Residue replacements in a minibinder against a Paramecium MSP domain-containing protein

The target is an MSP domain-containing protein from Paramecium.

Target sequence: MQLCPQVDDNEPIVLGNVSEEWQFFLEAWKHIPIKYYSLQVGSGITTNRRLLYINPKREGVSYQIKTNMPHLISIKNNSLILSKDEGMYVKFTITPPSTPCKINVKFVIEDIITQLPVEGIEMEINVKNF

Starting minibinder sequence: MNKEEKIKLLKEFLQQLREYKASGGKKRLVYFNFPGYDGDDSKDLIELGKKLYKVLDEIKENPELVDEAIKELEKKIEELEKQ

Predicted complex (target, then binder):
């Protein structure tokens, strides 16, 4: 059964089922810049979206993108090779539950070579009946 | 990105800025996502995203710029609707 997580404003409800990767993800979150996104999807309707990521460093970097909800979010291009000042769209598919809810999803963007987090994305997904 | 999609995006951005202003800057300004991902990203879509993100960043740093940004968006939308 797929339950829509009811996100506490202060703590995501997924903490009770945290994997080792999610624990690492949460720790990185405390120390990186966070950008906030919001979007709306129809309940039970698979939806394709993209968001622009702009290389914040002044040199070419290869980035890897991870999410805390890989069952909800499938990232099509989870590695990005960006030159100085270059931007690229991160493409992802959302498979929302059939029940209206709000879901907070996190992405962490890491430098592949250093394995250090660079930025986080907090995305509020509003699942609604259309 | 066709004209109708661009107008819709700009109207959504304009609405966010109006809500931000009405809240006295208390409502969080959020970054954009876009529908679809078929094919390669166009240079137009990347350039548009960069412009909008820059406006957003500038308002976050200087909230007083929101009034000018609203006026510029209203003008741009009107111009696009007349084409």
């Amino acid at each position: 059964m797929q339950l829509c997580p009811q996100v506490d404003d202060n703590e995501p409800i997924v903490l009770g089922n945290v994997s080792e990767e999610w624990q690492f993800f949460l720790e990185a979150w405390k120390h990186i810049p966070i950008k906030y996104y919001s979007l709306q999807v129809g309940s039970g309707i698979t939806t394709n979206r993209r968001l622009l990521y702009i290389n914040p460093k002044r040199e070419g970097v290869s980035y890897q993108i991870k999410t805390n909800m890989p069952h909800l979010i499938s990232i099509k291009n989870n590695s990005l090779i960006l030159s100085k000042d270059e931007g690229m769209y991160v493409k992802f598919t959302i498979t929302p539950p059939s029940t209206p809810c709000k879901i907070n999803v996190k992405f962490v963007i890491e430098d592949i070579i250093t394995q250090l987090p660079v930025e986080g994305i907090e995305m509020e997904i509003n699942v609604k009946n259309f | 990105m066709n004209k109708e999609e661009k107008i819709k995006l700009l109207k959504e951005f304009l609405q966010q800025l109006r809500e931000y202003k009405a809240s006295g800057g208390k409502k969080r300004l959020v970054y954009f996502n876009f529908p679809g991902y078929d094919g390669d990203d166009s240079k137009d879509l990347i350039e548009l995203g960069k412009k909008l993100y820059k406006v957003l960043d500038e308002i976050k740093e200087n909230p007083e710029l929101v009034d000018e940004a609203i006026k510029e968006l209203e003008k741009k939308i009107e111009e696009l609707e007349k084409q």

The structures and binding effects described here, however reasonable they appear, are computed and not measured.

The first mutant, Phe34Asn/Tyr37Phe/Lys50His, is predicted to bind far more weakly than the starting design, which remains the incumbent. Originally, the binder's loop residue Phe34 lies against target Arg50 and Tyr89, its Tyr37 hydrogen-bonds to target Asn48 and Thr93, and its helix 2 residue Lys50 reaches target Ile54 and Asp85. The mutant cannot be placed reliably on the target, and no single replacement can be blamed.

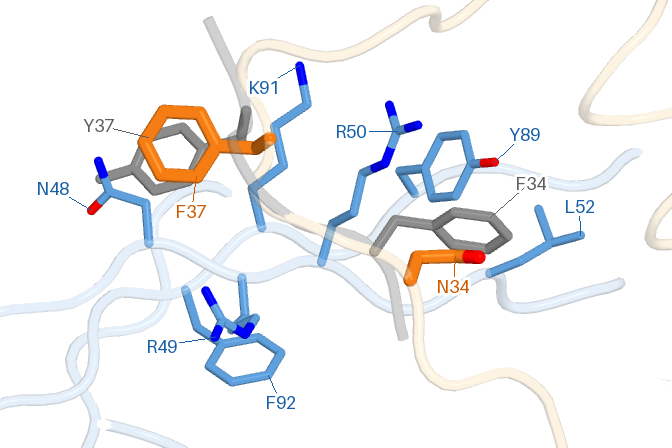
Tyr37Phe and Phe34Asn near target Asn48, Arg50 and Tyr89, with old side chains gray, new ones orange and target residues blue. Here and below, any dashes link polar atoms that lie close in one sampled model; the text follows the consensus of the predictions, so the two can differ.

Asp40Glu leaves predicted affinity about the same and is not kept. The binder's Asp40, in the loop, has no lasting contact with the target. The longer glutamate only grazes target Lys91, apparently too little for their opposite charges to matter.

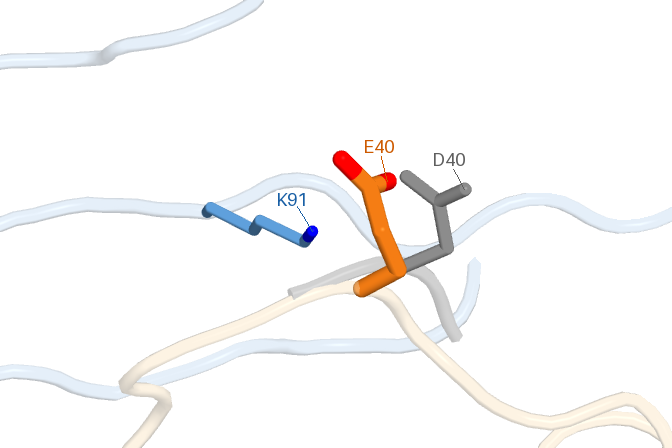
Asp40Glu with target Lys91.

Lys50Arg, in helix 2, also makes no appreciable difference to predicted binding, and lysine stays. Both side chains rest against target Ile54 and hydrogen-bond to the backbone of target Asp85, as suits a long aliphatic stem ending in a donor.

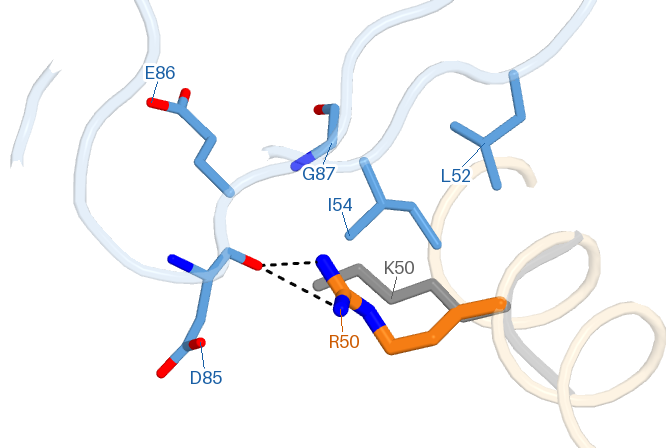
Lys50Arg with target Ile54 and Asp85.

The loop mutant Tyr31Glu is predicted to bind more weakly and is discarded. The binder's Tyr31 lies against target Lys35 and Tyr37 while pairing backbones with target Tyr36. Glutamate keeps these contacts and adds a salt bridge to Lys35, so the result suggests that an exposed ion pair cannot make up for the aromatic ring.

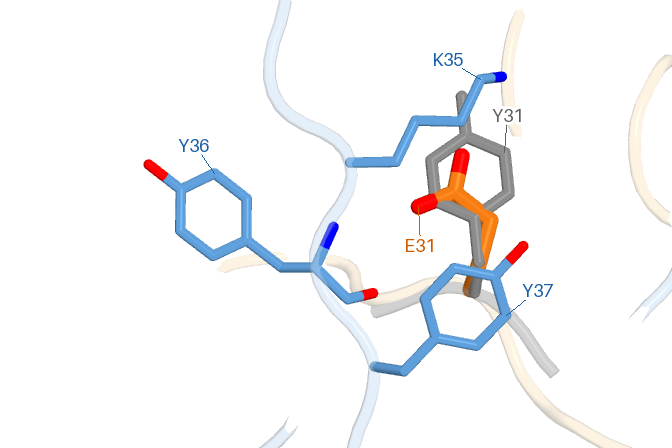
Tyr31Glu with target Lys35, Tyr36 and Tyr37.

With Lys50Leu, predicted affinity is lower, and the incumbent stands. Leucine touches target Leu52 as well as Ile54 but cannot hydrogen-bond to the Asp85 backbone. Since arginine keeps that bond and is tolerated, the polar tip probably matters more than added hydrophobic contact.

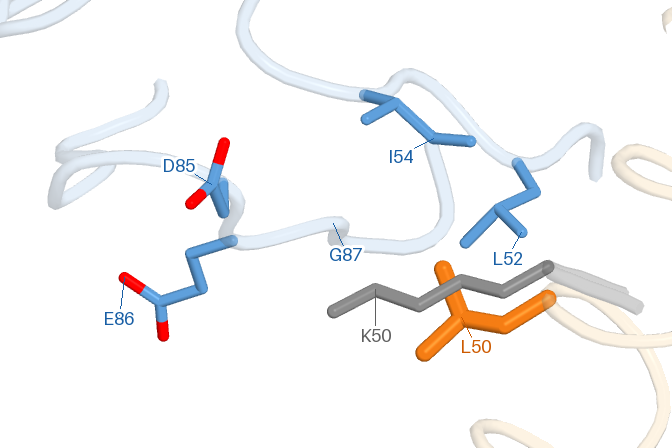
Lys50Leu with target Leu52, Ile54 and Asp85.

Asn33Thr is predicted to bind far more tightly and becomes the incumbent. In the binder's loop, Asn33 touches target Leu39 and hydrogen-bonds to target Arg49 and the Ser38 backbone. Threonine gives up Leu39 and Ser38 but bonds to Arg49 through both side chain and backbone, and nestles against Arg49 and target Phe92. Elsewhere, binder Val30 gains contact with target Ser38, and binder Tyr37 loses its bond to target Thr93. A compact, branched residue with a hydroxyl may seat the loop better against these strands.

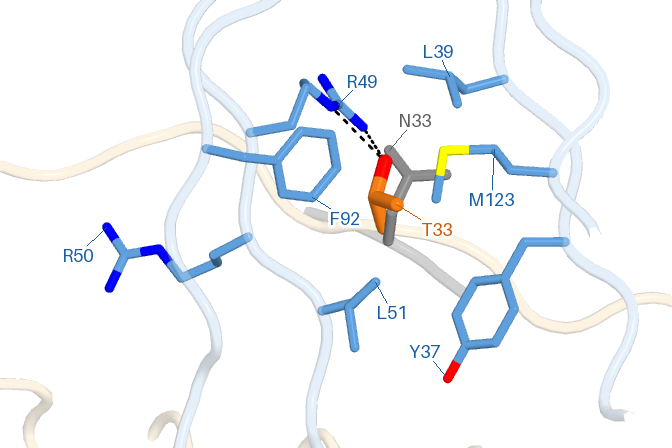
Asn33Thr with target Leu39, Arg49 and Phe92.

Tyr37Phe, now tested alone, has much the same predicted affinity as the incumbent and is not adopted. In this background the binder's Tyr37 contacts only target Arg50, whereas phenylalanine lies against target Asn48, Lys76 and Lys91. Neither the hydroxyl nor the particular resting place of the ring seems important.

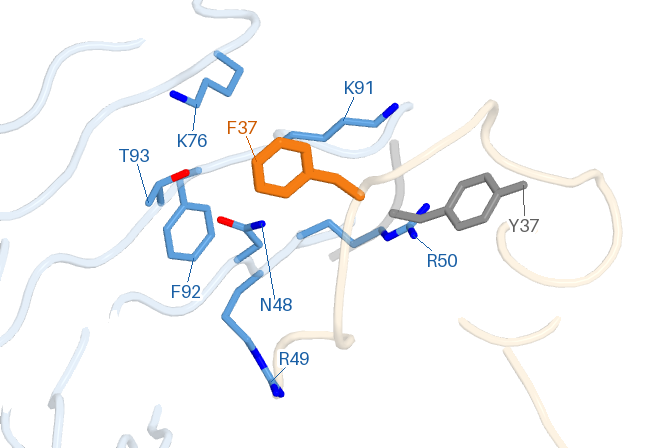
Tyr37Phe with target Asn48, Arg50, Lys76 and Lys91.

Predicted binding is essentially unchanged by Tyr53Phe, in helix 2, so tyrosine is retained. The binder's Tyr53 touches target Tyr37 and Leu52, hydrogen-bonding to the former and to the backbone of the latter. Phenylalanine keeps only the nonpolar contact with Leu52. Binder Thr33 meanwhile gains contact with target Tyr37, which might offset the loss.

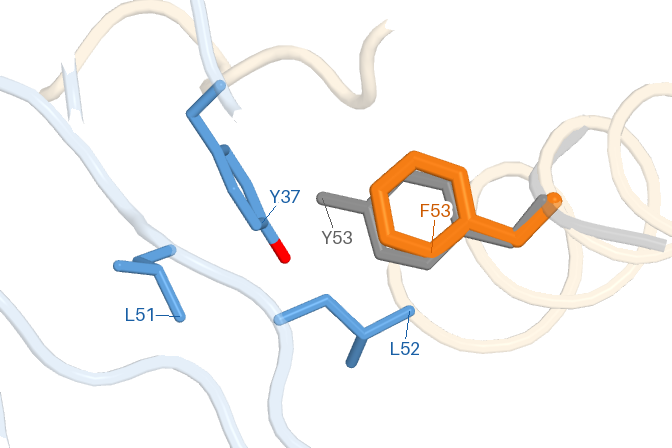
Tyr53Phe with target Tyr37 and Leu52.

Pro35Asp lowers predicted affinity and is dropped. The backbone of the binder's Pro35 hydrogen-bonds to target Arg50, and aspartate exchanges this for a salt bridge to target Arg49. Although binder Tyr37 also recovers its bond to target Thr93, these gains may not repay the loss of proline's rigidity in the loop.

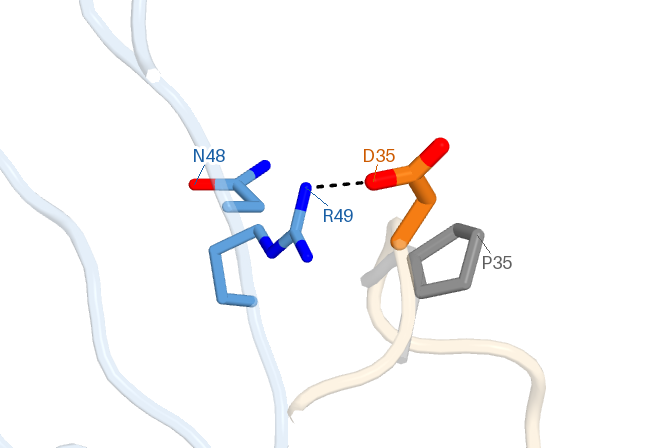
Pro35Asp with target Asn48 and Arg49.

Pro35Lys is likewise predicted to bind more weakly, and proline stays. Lysine preserves the backbone bond to target Arg50, but binder Thr33 loses its backbone bond to target Arg49. That both charges are unfavorable suggests that proline serves to hold the loop's shape.

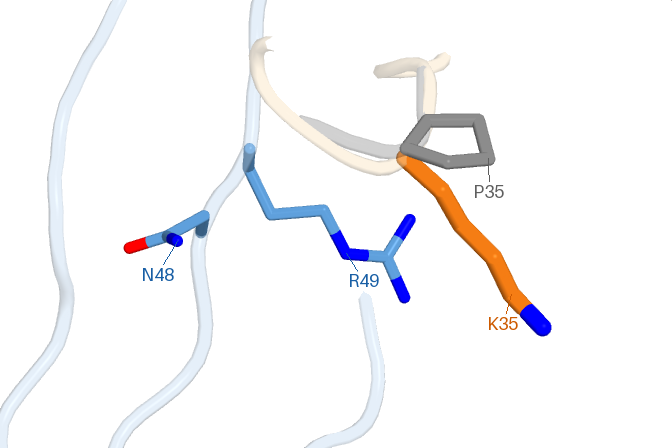
Pro35Lys with target Asn48 and Arg49.

For Tyr53Thr, predicted affinity is level with the incumbent's, and the replacement is not kept. The small threonine abandons target Tyr37 and Leu52 and touches target Ile54 instead. In the loop, binder Thr33 trades target Phe92 for target Tyr37. In this background, position 53 appears to need neither a ring nor tyrosine's hydrogen bonds.

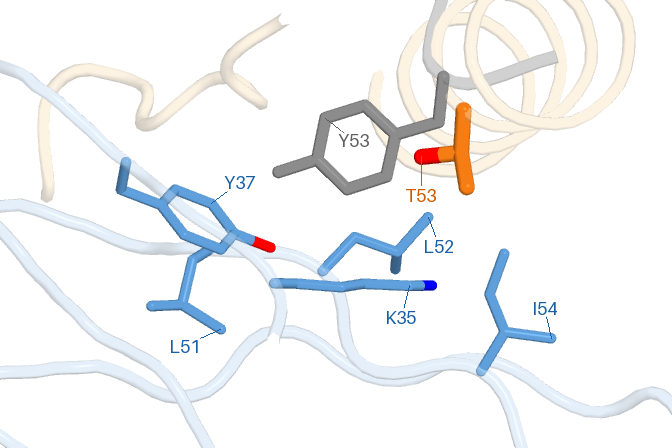
Tyr53Thr with target Tyr37, Leu52 and Ile54.

Tyr31Trp is predicted to bind more weakly and is set aside. Tryptophan still meets target Lys35 and Tyr37 and pairs with the Tyr36 backbone. However, the backbone bond that Tyr31 makes to target Ser38 in the incumbent disappears, as does the close contact of binder Tyr53 with target Tyr37. Taken with the glutamate result, this suggests that the site prefers a ring of tyrosine's size.

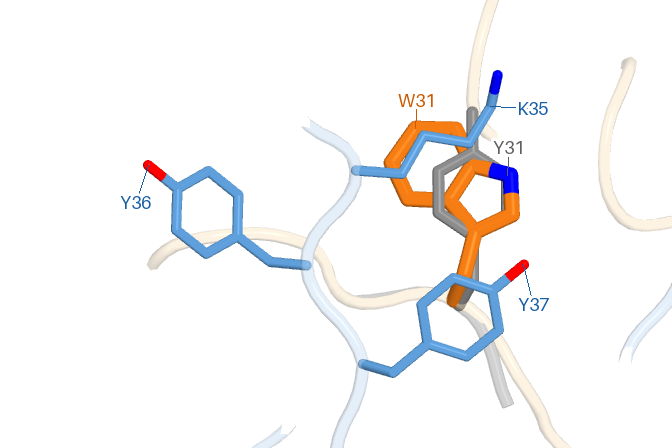
Tyr31Trp with target Lys35, Tyr36 and Tyr37.

Predicted affinity is far lower for Tyr31Gln/Phe34Glu/Pro35Gln, and none of the three is carried forward. Glu34 adds a salt bridge to target Arg50 and a hydrogen bond to target Tyr89. Against this, Gln31 loses the backbone bond to target Ser38, Gln35 merely brushes target Asn48, Arg49 and Arg50, and binder Thr33 loses its Arg49 backbone bond and Phe92 contact. The earlier results make positions 31 and 35 plausible causes, but the effects cannot be separated.

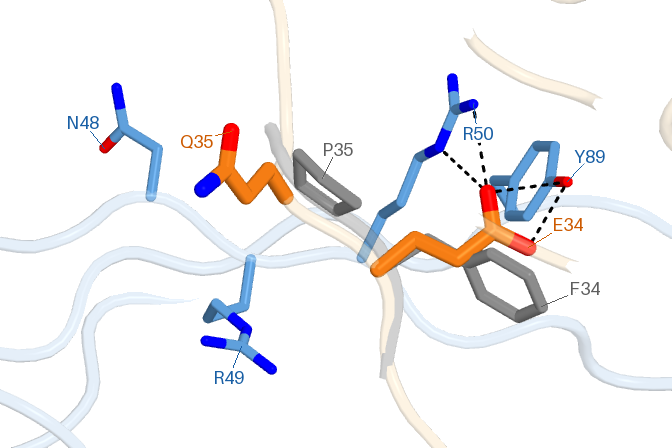
Phe34Glu and Pro35Gln with target Asn48, Arg49, Arg50 and Tyr89.

Tyr37Glu raises predicted affinity, giving a new incumbent. The binder's tyrosine leans on target Arg50, whereas glutamate makes only glancing contact with it, so direct contacts do not explain the gain. One possibility is that a negative charge suits a surface bearing Arg49, Arg50, Lys76 and Lys91 better than either neutral ring does.

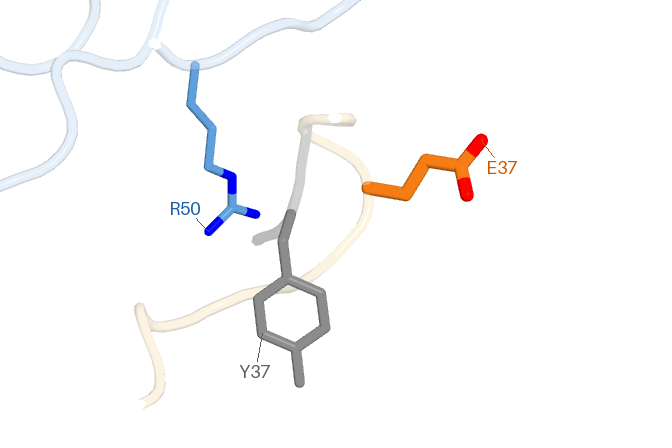
Tyr37Glu with target Arg50.

Arg18Lys/Phe32Lys/Gly36Trp is predicted to bind far more weakly and is rejected. Binder position 18, in helix 1, has no persistent target contact with either residue, and loop position 32 only skims target Tyr37 and Ser38. Trp36 keeps glycine's backbone pairing with target Asn48, spreads across target Asn48, Arg49, Arg50, Lys76 and Lys91, and bonds to the Arg49 and Phe92 backbones. Binder Phe34 and Asp41 lose some contacts, but this mutant alone cannot show which replacement is costly.

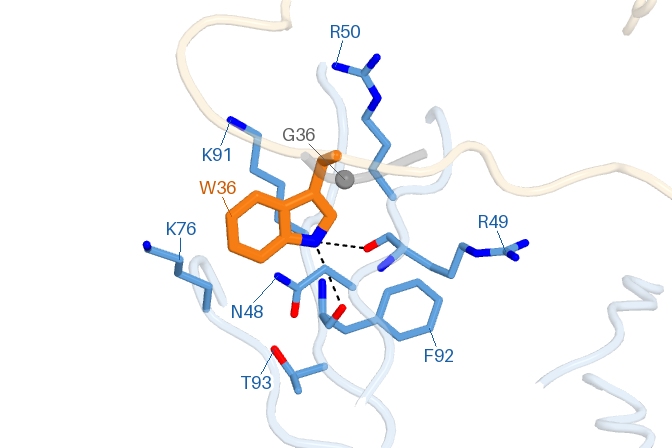
Gly36Trp with target Asn48, Arg49, Arg50, Lys76, Lys91 and Phe92.

Phe34Ser/Gly36Trp/Asp44Ala is predicted to bind more tightly, and all three replacements enter the incumbent. Trp36 makes the same broad contacts as in the preceding mutant. Ser34 gives up the ring's contact with target Arg50 and Tyr89 and a backbone bond to Arg49, but keeps backbone pairing with Arg50 and adds a side-chain hydrogen bond to it. Position 44, in helix 2, stays clear of the target. In helix 1, binder Glu5 and Glu12 gain salt bridges to target Arg50 and Arg49, respectively. The smaller serine may make room for tryptophan, though the gain belongs to the combination.

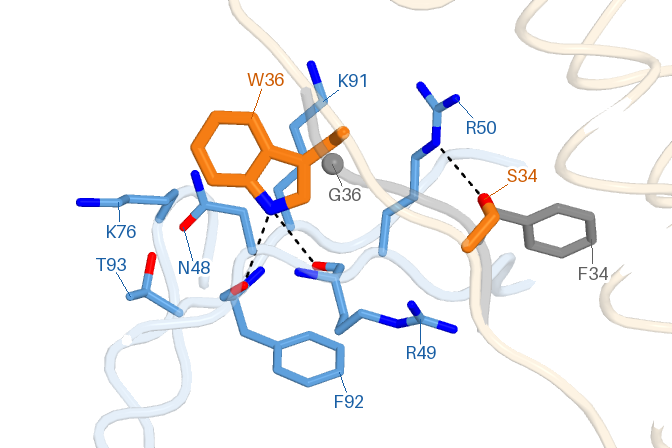
Gly36Trp and Phe34Ser with target Asn48, Arg49, Arg50, Lys76 and Lys91.

Tyr53Phe, applied to this incumbent, is predicted to bind more weakly, so tyrosine remains. Phenylalanine again keeps the contact with target Leu52 and forfeits the hydrogen bonds to target Tyr37 and the Leu52 backbone. This time binder Thr33 already touches target Tyr37 and gains nothing, which may explain why a previously neutral replacement now has a cost.

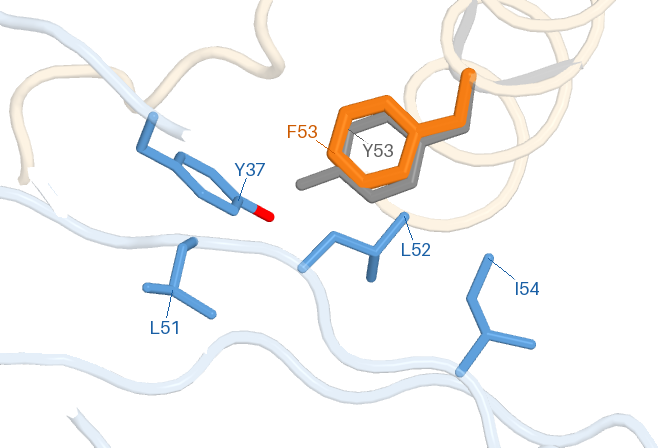
Tyr53Phe with target Tyr37 and Leu52.

With Phe32Lys alone, predicted affinity is far lower, and the incumbent is unchanged. Neither side chain does more than graze the target near its Tyr37, yet the salt bridges from binder Glu5 and Glu12 vanish, along with the contact between binder Thr33 and target Tyr37. Phenylalanine may support the loop within the binder, or lysine may be repelled by the basic target surface. Either effect could also have contributed to the loss with Arg18Lys/Phe32Lys/Gly36Trp.

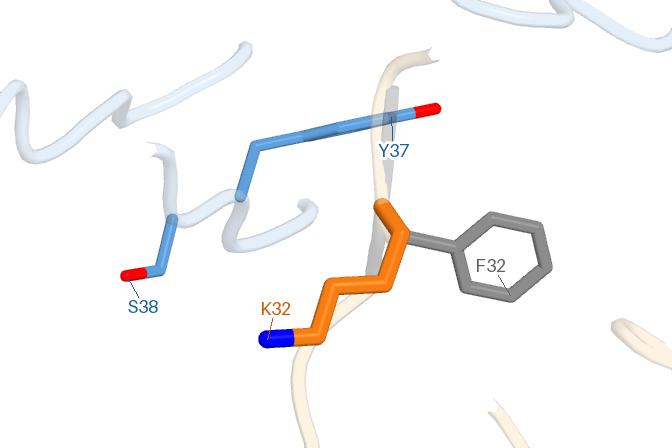
Phe32Lys with target Tyr37 and Ser38.

The reversion Trp36Gly is predicted to bind more weakly, and tryptophan is kept. Glycine retains only the backbone pairing with target Asn48, losing the side-chain contacts and the bonds to the Arg49 and Phe92 backbones. This isolates a contribution from tryptophan, whose broad ring probably suits the long arginine and lysine side chains around it.

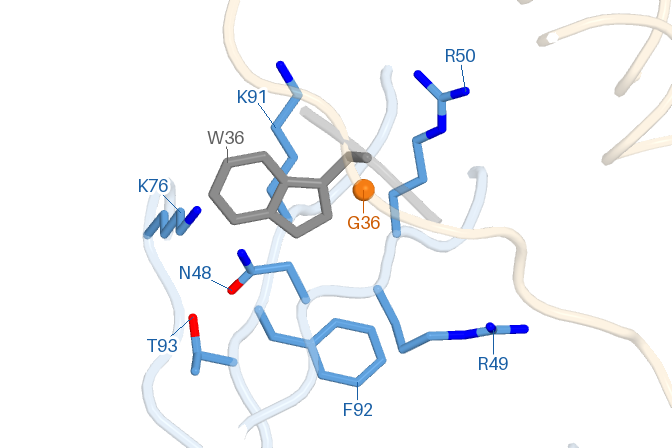
Trp36Gly with target Asn48, Arg49, Arg50, Lys76, Lys91 and Phe92.

The best design overall is Asn33Thr/Phe34Ser/Gly36Trp/Tyr37Glu/Asp44Ala. It is predicted to bind far more tightly than the starting design, with a confidently modelled interface.

Final sequence: MNKEEKIKLLKEFLQQLREYKASGGKKRLVYFTSPWEDGDDSKALIELGKKLYKVLDEIKENPELVDEAIKELEKKIEELEKQ

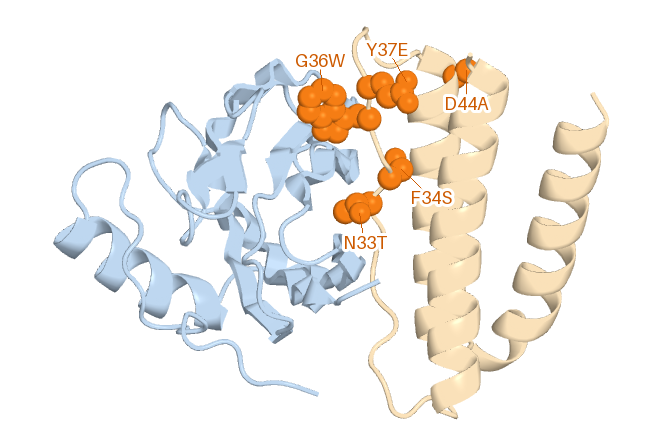
The final complex, with the target pale blue, the binder pale orange and side chains that differ from the start as orange spheres.

For this target, the predictions favor a binder loop that pairs its backbone with the target strands at Tyr36, Asn48 and Arg50. Within that loop, they favor tyrosine at 31, phenylalanine at 32, a compact threonine at 33, a rigid proline at 35 and a broad tryptophan at 36. Glutamate is preferred at 37, while Ser34 and Ala44 are supported only as part of a combination. Binder Glu5, Glu12 and Asp41 complement target Arg49, Arg50 and Lys91 in the model, although they were not varied.

In helix 2, Leu45 and Ile46, also unvaried, cover target Tyr89. The predictions favor a long hydrogen-bond donor at binder position 50 and, in the final background, tyrosine at 53. They argue against lysine at 32, leucine at 50, glycine at 36, and giving up Tyr31 or Pro35, even for a new salt bridge.